Mutational analysis of a minibinder designed against MraZ

The starting design was a helical minibinder of 65 residues, directed at the transcriptional regulator MraZ from Planctomycetales. All structures and outcomes described here were predicted by computation, and none was measured experimentally.

Target sequence: MSSELLLGEFRRTIDDRFRLNVPNELASKLAEEGTECVLAKERPGCVSLWEPTAWKARLDASVQIVRTKAEAGRLDHRLADLQRFGRLLSTRHRTVQLAGRGRLVVPEGFREFLKVEPGGEVMVVGAAVCIEIWQIDAWLECLDTQIADFGKLLDELAN

Starting design: SREAEVKRAVREDPELGDAFFDIFAYFQEEEDAKNPGNAEAAQRAALDRAVEEMYPIVQRKLRRQ

The binder lay against the target's strands and an adjoining loop, mainly through its second helix. On that helix, Asp18 formed salt bridges with target Arg17 and Arg19, and Phe21 rested on target Asp15, Arg19, Leu20, Asn21 and Arg103. Binder Phe24, Ala25 and Gln28 met target Thr13, Asn21 and Arg12, respectively. Binder Glu29 and Asp32 both paired with target Arg12, the former also hydrogen bonding to the backbone of target Asn24 and the latter touching target Phe10.

From the binder's third helix, Ala39 lay against target Arg11 and Met123, while Gln43 contacted target Arg11 and Arg12 and hydrogen bonded to target Thr13. In the first helix, the binder's own Arg11 touched target Asp16. Each round introduced a mutation into the parent sequence, meaning the best design up to that point.

In round 1, Gln43Tyr left predicted binding essentially unchanged. The tyrosine kept the glutamine's contacts with target Arg11, Arg12 and Thr13 and also reached target Glu121, forming a hydrogen bond. The site evidently had room for a ring, but the added contact brought no clear benefit, and Gln43 was retained.

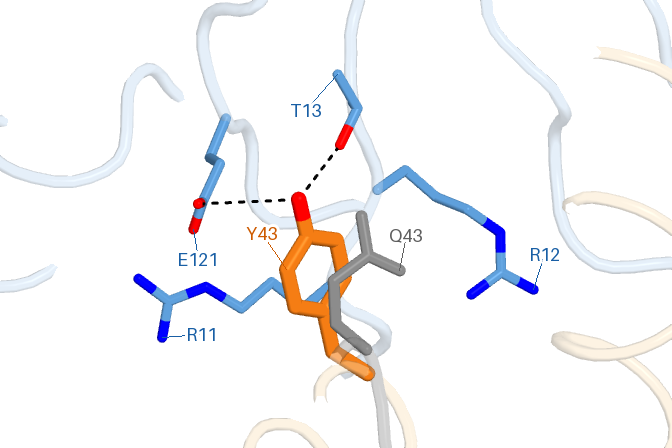
Gln43Tyr beside target Arg11, Arg12, Thr13 and Glu121, with the old side chain in gray, the new one in orange and target residues in blue. Dashes in these pictures mark polar contacts in a single prediction; some don't hold up in repeat predictions, and the text doesn't count them.

Round 2 tested Asp32Glu, and computed binding went down. The longer acid still paired with target Arg12 but no longer touched target Phe10. Elsewhere, the salt bridges from binder Asp18 to target Arg17 and from binder Glu29 to target Arg12 were lost, while binder Asp22 gained one with target Arg103. The extra methylene may have shifted the helix, suggesting that charge alone was not enough here.

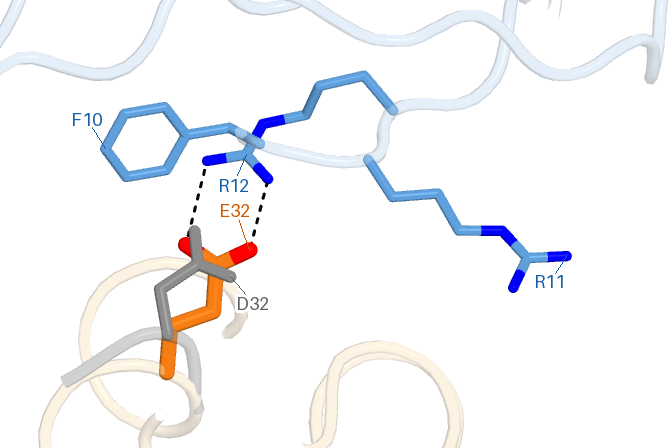
Asp32Glu with target Phe10, Arg11 and Arg12.

With Asp32Tyr, in round 3, predicted binding was far weaker. No reliable complex was obtained, so the new contacts could not be assessed. Tyrosine could in principle stack against target Phe10, but it lacks the charge with which aspartate held target Arg12 and needs much more space.

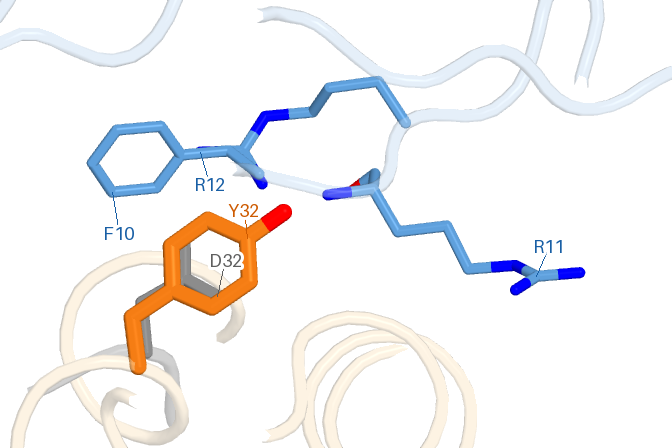
Asp32Tyr superimposed on the parent pose, with target Phe10, Arg11 and Arg12.

Ala25Leu, in round 4, lowered computed binding sharply. The alanine had sat directly against target Asn21, and the leucine variant could not be placed with confidence. The second helix probably approached the target too closely here to accept a larger, branched side chain.

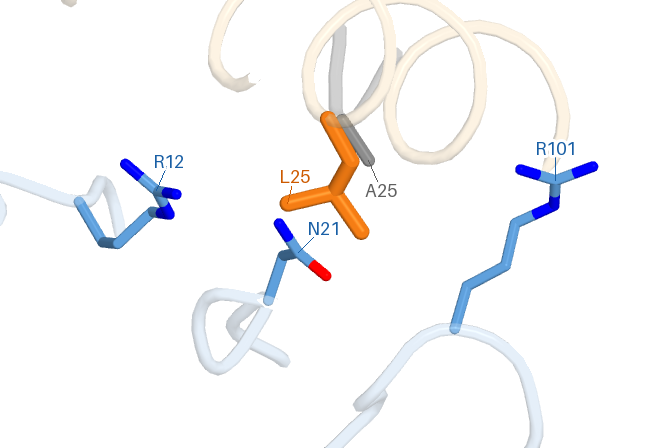
Ala25Leu superimposed on the parent pose, with target Arg12, Asn21 and Arg101.

Round 5 introduced Asp32Gly, which made predicted binding much weaker and left the binding mode uncertain. Glycine has no side chain to pair with target Arg12 or touch target Phe10, and it also tends to destabilize helices. Excess bulk therefore could not explain every loss at this position.

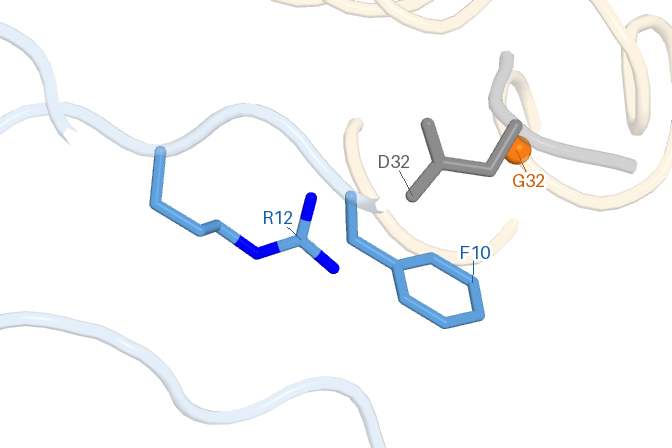
Asp32Gly with target Phe10 and Arg12.

In round 6, Gln28Leu caused a large drop in computed binding. The glutamine had lain along target Arg12, whereas the leucine variant had no dependable placement. A purely hydrophobic side chain may have been poorly suited to a site lined by that arginine and target Asn21.

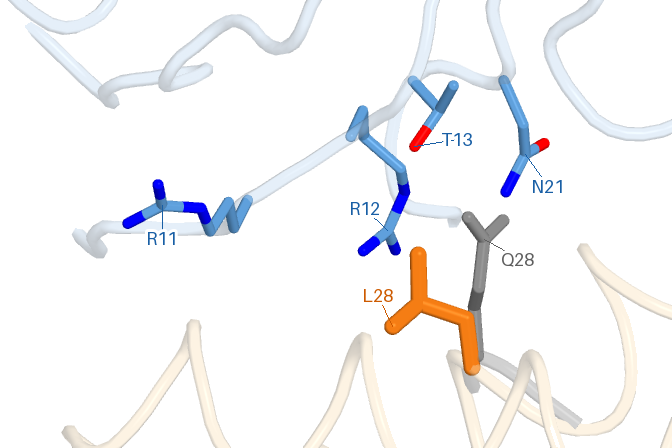
Gln28Leu superimposed on the parent pose, with target Arg11, Arg12, Thr13 and Asn21.

Ala39Ile, in round 7, gave weaker predicted binding. The isoleucine kept the contact with target Met123 but exchanged target Arg11 for target Glu9. Although a methionine neighbor might seem to invite more hydrophobic surface, the branched side chain may have kept the third helix from settling as closely. None of the mutations to this point was carried forward.

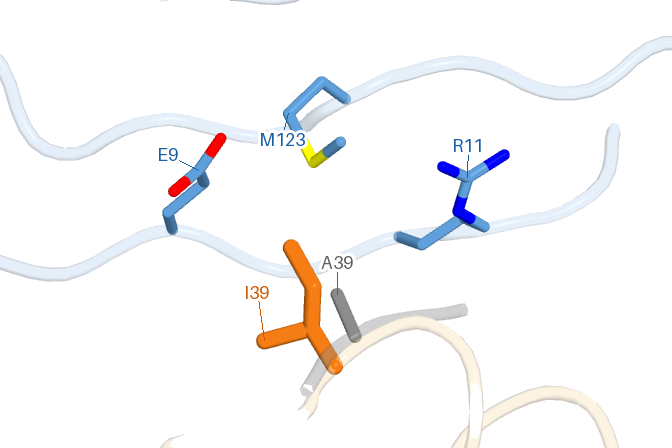
Ala39Ile with target Glu9, Arg11 and Met123.

Round 8 tested Glu40Thr, and computed binding went up. The glutamate, on the third helix, had only grazed target Arg11, whereas the threonine formed a hydrogen bond with it. Binder Pro14 also gained a backbone hydrogen bond to target Arg17. A short, well-placed hydroxyl apparently served better than a flexible acid that had not formed a salt bridge. Thr40 entered the parent sequence.

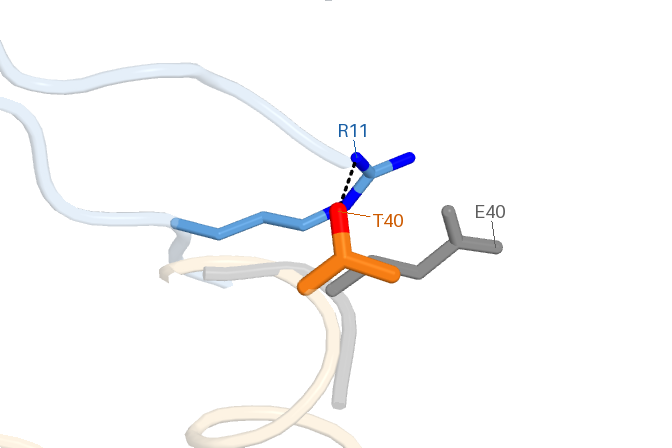
Glu40Thr with target Arg11.

With Gln28Asn, in round 9, predicted binding became stronger. In the new parent, Gln28 had contacted target Arg12 and hydrogen bonded to target Asn21, and asparagine kept only the Arg12 contact. Binder Phe24 regained contact with target Thr13, while binder Glu29 packed less against target Asn24. These changes did not readily explain the gain, although a shorter amide may have fitted more easily while preserving the polarity that leucine lacked. Asn28 was kept alongside Thr40.

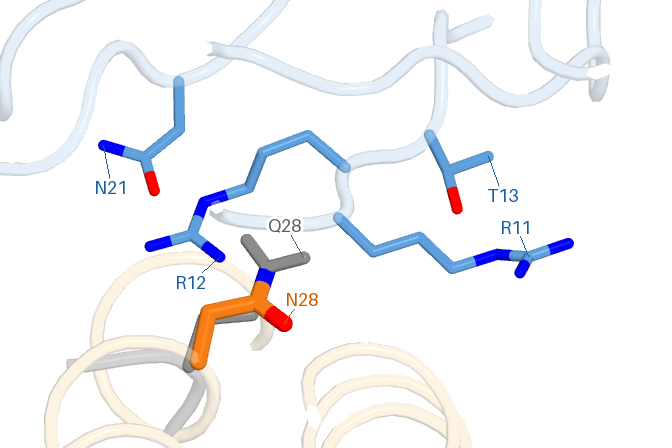
Gln28Asn with target Arg11, Arg12, Thr13 and Asn21.

Gln43His, in round 10, raised computed binding. By then the glutamine touched target Arg11 and hydrogen bonded to target Thr13 and Glu121. Histidine kept the Thr13 bond and packed against target Arg11, Arg12 and Glu121, and binder Glu29 again rested on target Asn24. A compact polar ring may have combined packing and hydrogen bonding well. Tyrosine had made similar contacts without benefit, albeit in an earlier parent, so contacts alone did not distinguish the rings. His43 joined the parent sequence.

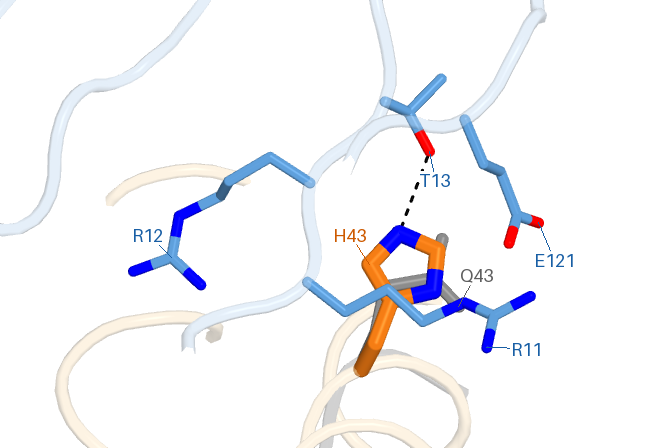
Gln43His with target Arg11, Arg12, Thr13 and Glu121.

In round 11, Ala39Tyr weakened predicted binding. The alanine now lay against target Phe10 and Met123, while the tyrosine touched target Glu9, Arg11 and Met123 and lost Phe10. As with isoleucine, a larger side chain reached Glu9 at the expense of an existing contact, consistent with limited room. Ala39 was retained.

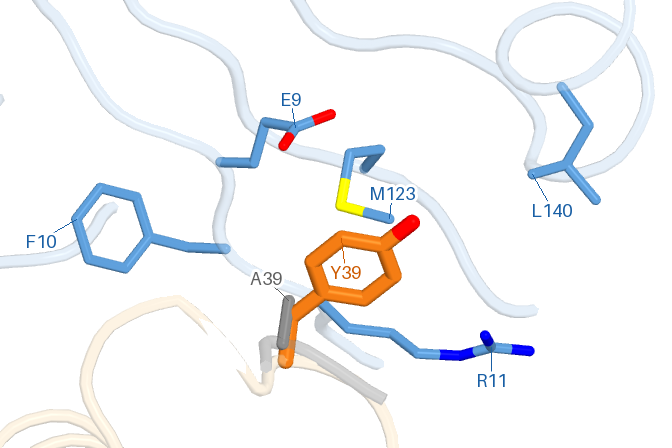
Ala39Tyr with target Glu9, Phe10, Arg11, Met123 and Leu140.

Round 12 introduced Asp32Phe, and computed binding fell steeply, with no trustworthy model of the complex. As with tyrosine, an aromatic ring near target Phe10 did not appear to compensate for removing the salt bridge to target Arg12. The mutation was discarded.

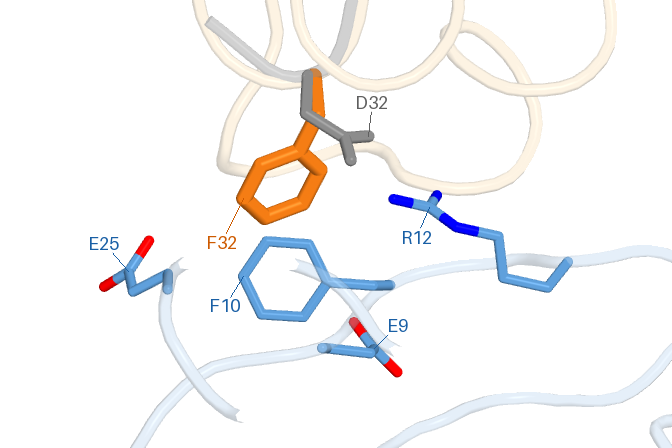
Asp32Phe superimposed on the parent pose, with target Glu9, Phe10, Arg12 and Glu25.

Asp32Ser, in round 13, made predicted binding far weaker, and the variant could not be positioned reliably. Serine is small and polar but cannot form a salt bridge with target Arg12. Every uncharged replacement tried here had caused a large loss and glutamate a lesser one, suggesting that the negative charge mattered most and that its reach mattered too. Asp32 stayed.

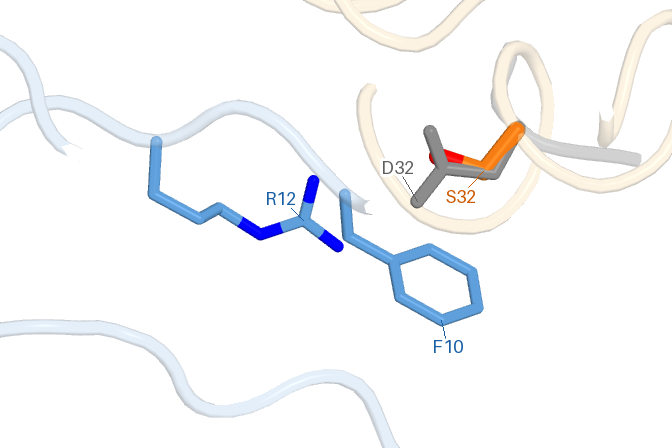
Asp32Ser superimposed on the parent pose, with target Phe10 and Arg12.

In round 14, the reversion Asn28Gln brought computed binding down. Glutamine kept the contact with target Arg12 and restored the hydrogen bond to target Asn21, yet that bond did not translate into an advantage. The preference for the shorter amide thus held with His43 present, and Asn28 remained.

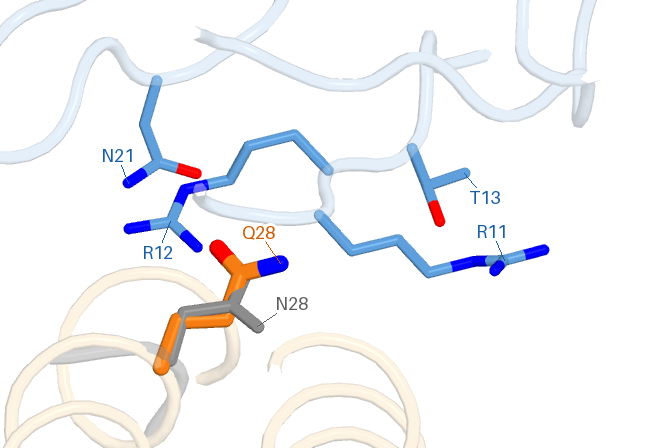
Asn28Gln with target Arg11, Arg12, Thr13 and Asn21.

With Phe21Ile, in round 15, predicted binding was much weaker. The phenylalanine had spread over target Arg19, Leu20, Asn21 and Arg103. The variant adopted a different pose, in which isoleucine met target Gln97, Leu98, Ala99 and Arg103. The flat ring probably anchored the original arrangement by lying against the arginine side chains, which a branched aliphatic group could not do as well. Phe21 was retained.

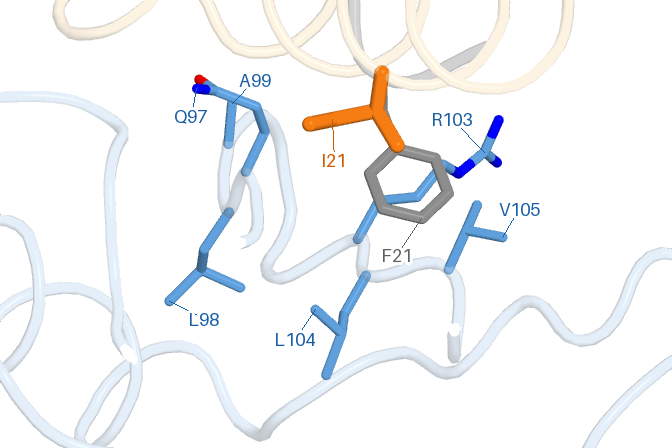
Phe21Ile with the parent binder superimposed on the variant's pose, showing target Gln97, Leu98, Ala99, Arg103, Leu104 and Val105.

Round 16 tested Phe24Glu, and computed binding stayed about level. The phenylalanine had rested on target Thr13, which the glutamate scarcely reached. Binder Asn28 gained a hydrogen bond to target Asn21 and binder Thr40 packed against target Arg11, while binder Glu29 lost its salt bridge to target Arg12. Either this ring contributed little or the changes offset one another. The parent sequence was unchanged.

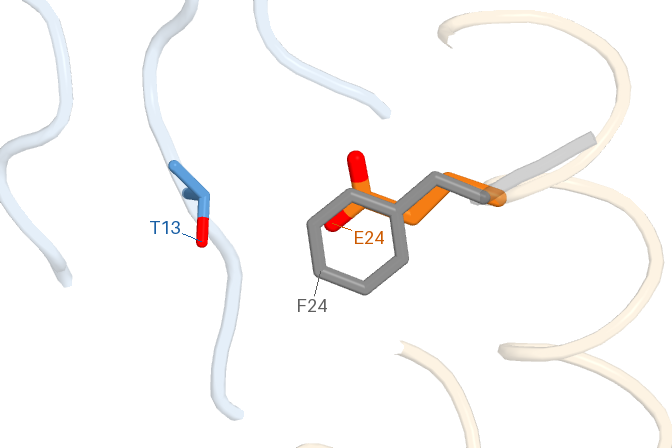
Phe24Glu with target Thr13.

Ala39Lys, in round 17, sent computed binding down sharply and yielded no credible placement. Lysine replaced a methyl group that had fitted against target Phe10 and Met123. Its length probably posed the same problem as the other enlargements, and its charge may have added repulsion from target Arg11, despite the nearby target Glu9. It was not adopted.

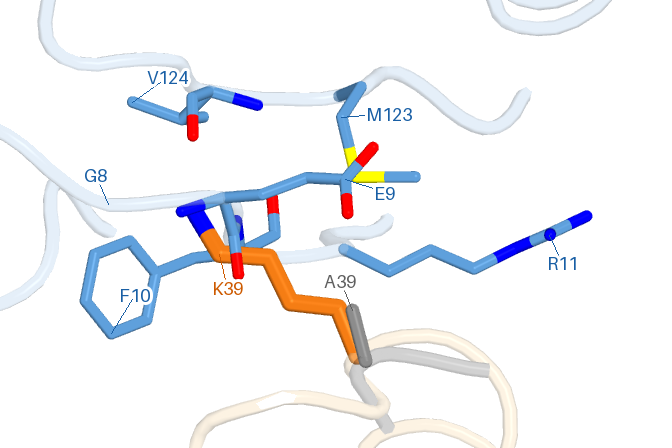
Ala39Lys superimposed on the parent pose, with target Gly8, Glu9, Phe10, Arg11, Met123 and Val124.

The best design overall was the one obtained in round 10, carrying Gln28Asn, Glu40Thr and Gln43His. Its predicted binding was far stronger than that of the starting design, and its interface was modelled with confidence.

Final design: SREAEVKRAVREDPELGDAFFDIFAYFNEEEDAKNPGNATAAHRAALDRAVEEMYPIVQRKLRRQ

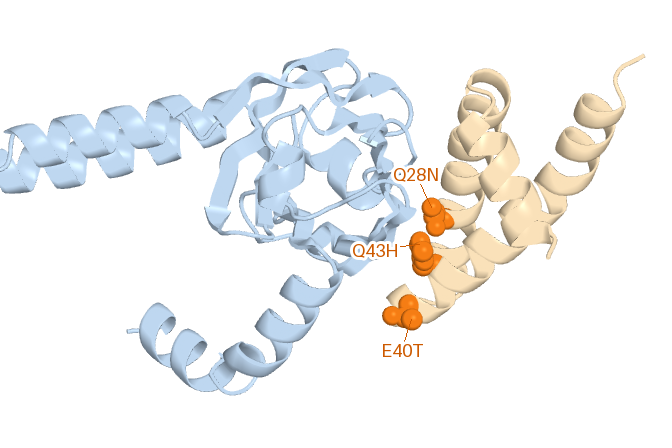
The whole final complex, with the target in pale blue, the binder in pale orange and the side chains that differ from the start as orange spheres.

Taken together, the predictions favored a binder that met this arginine-rich surface with an aromatic anchor, a precisely placed acid and compact polar side chains. On the second helix, they favored phenylalanine at position 21, against target Arg19, Leu20, Asn21 and Arg103, and aspartate at position 32, paired with target Arg12. Binder Asp18 and Glu29 supplied further salt bridges but were never mutated, so their importance remained untested. The preferred polar residues were asparagine at binder position 28 beside target Arg12, threonine at 40 bonding to target Arg11, and histidine at 43 bonding to target Thr13. Alanine was favored at binder position 25, against target Asn21, and at 39, against target Phe10 and Met123, whereas position 24 tolerated either phenylalanine or glutamate.

The predictions argued against enlarging either alanine, neutralizing or lengthening Asp32, placing leucine at binder position 28 or exchanging the Phe21 ring for isoleucine. They also gave little reason to pursue extra hydrogen bonds for their own sake, since side chains of suitable length and shape appeared to matter more.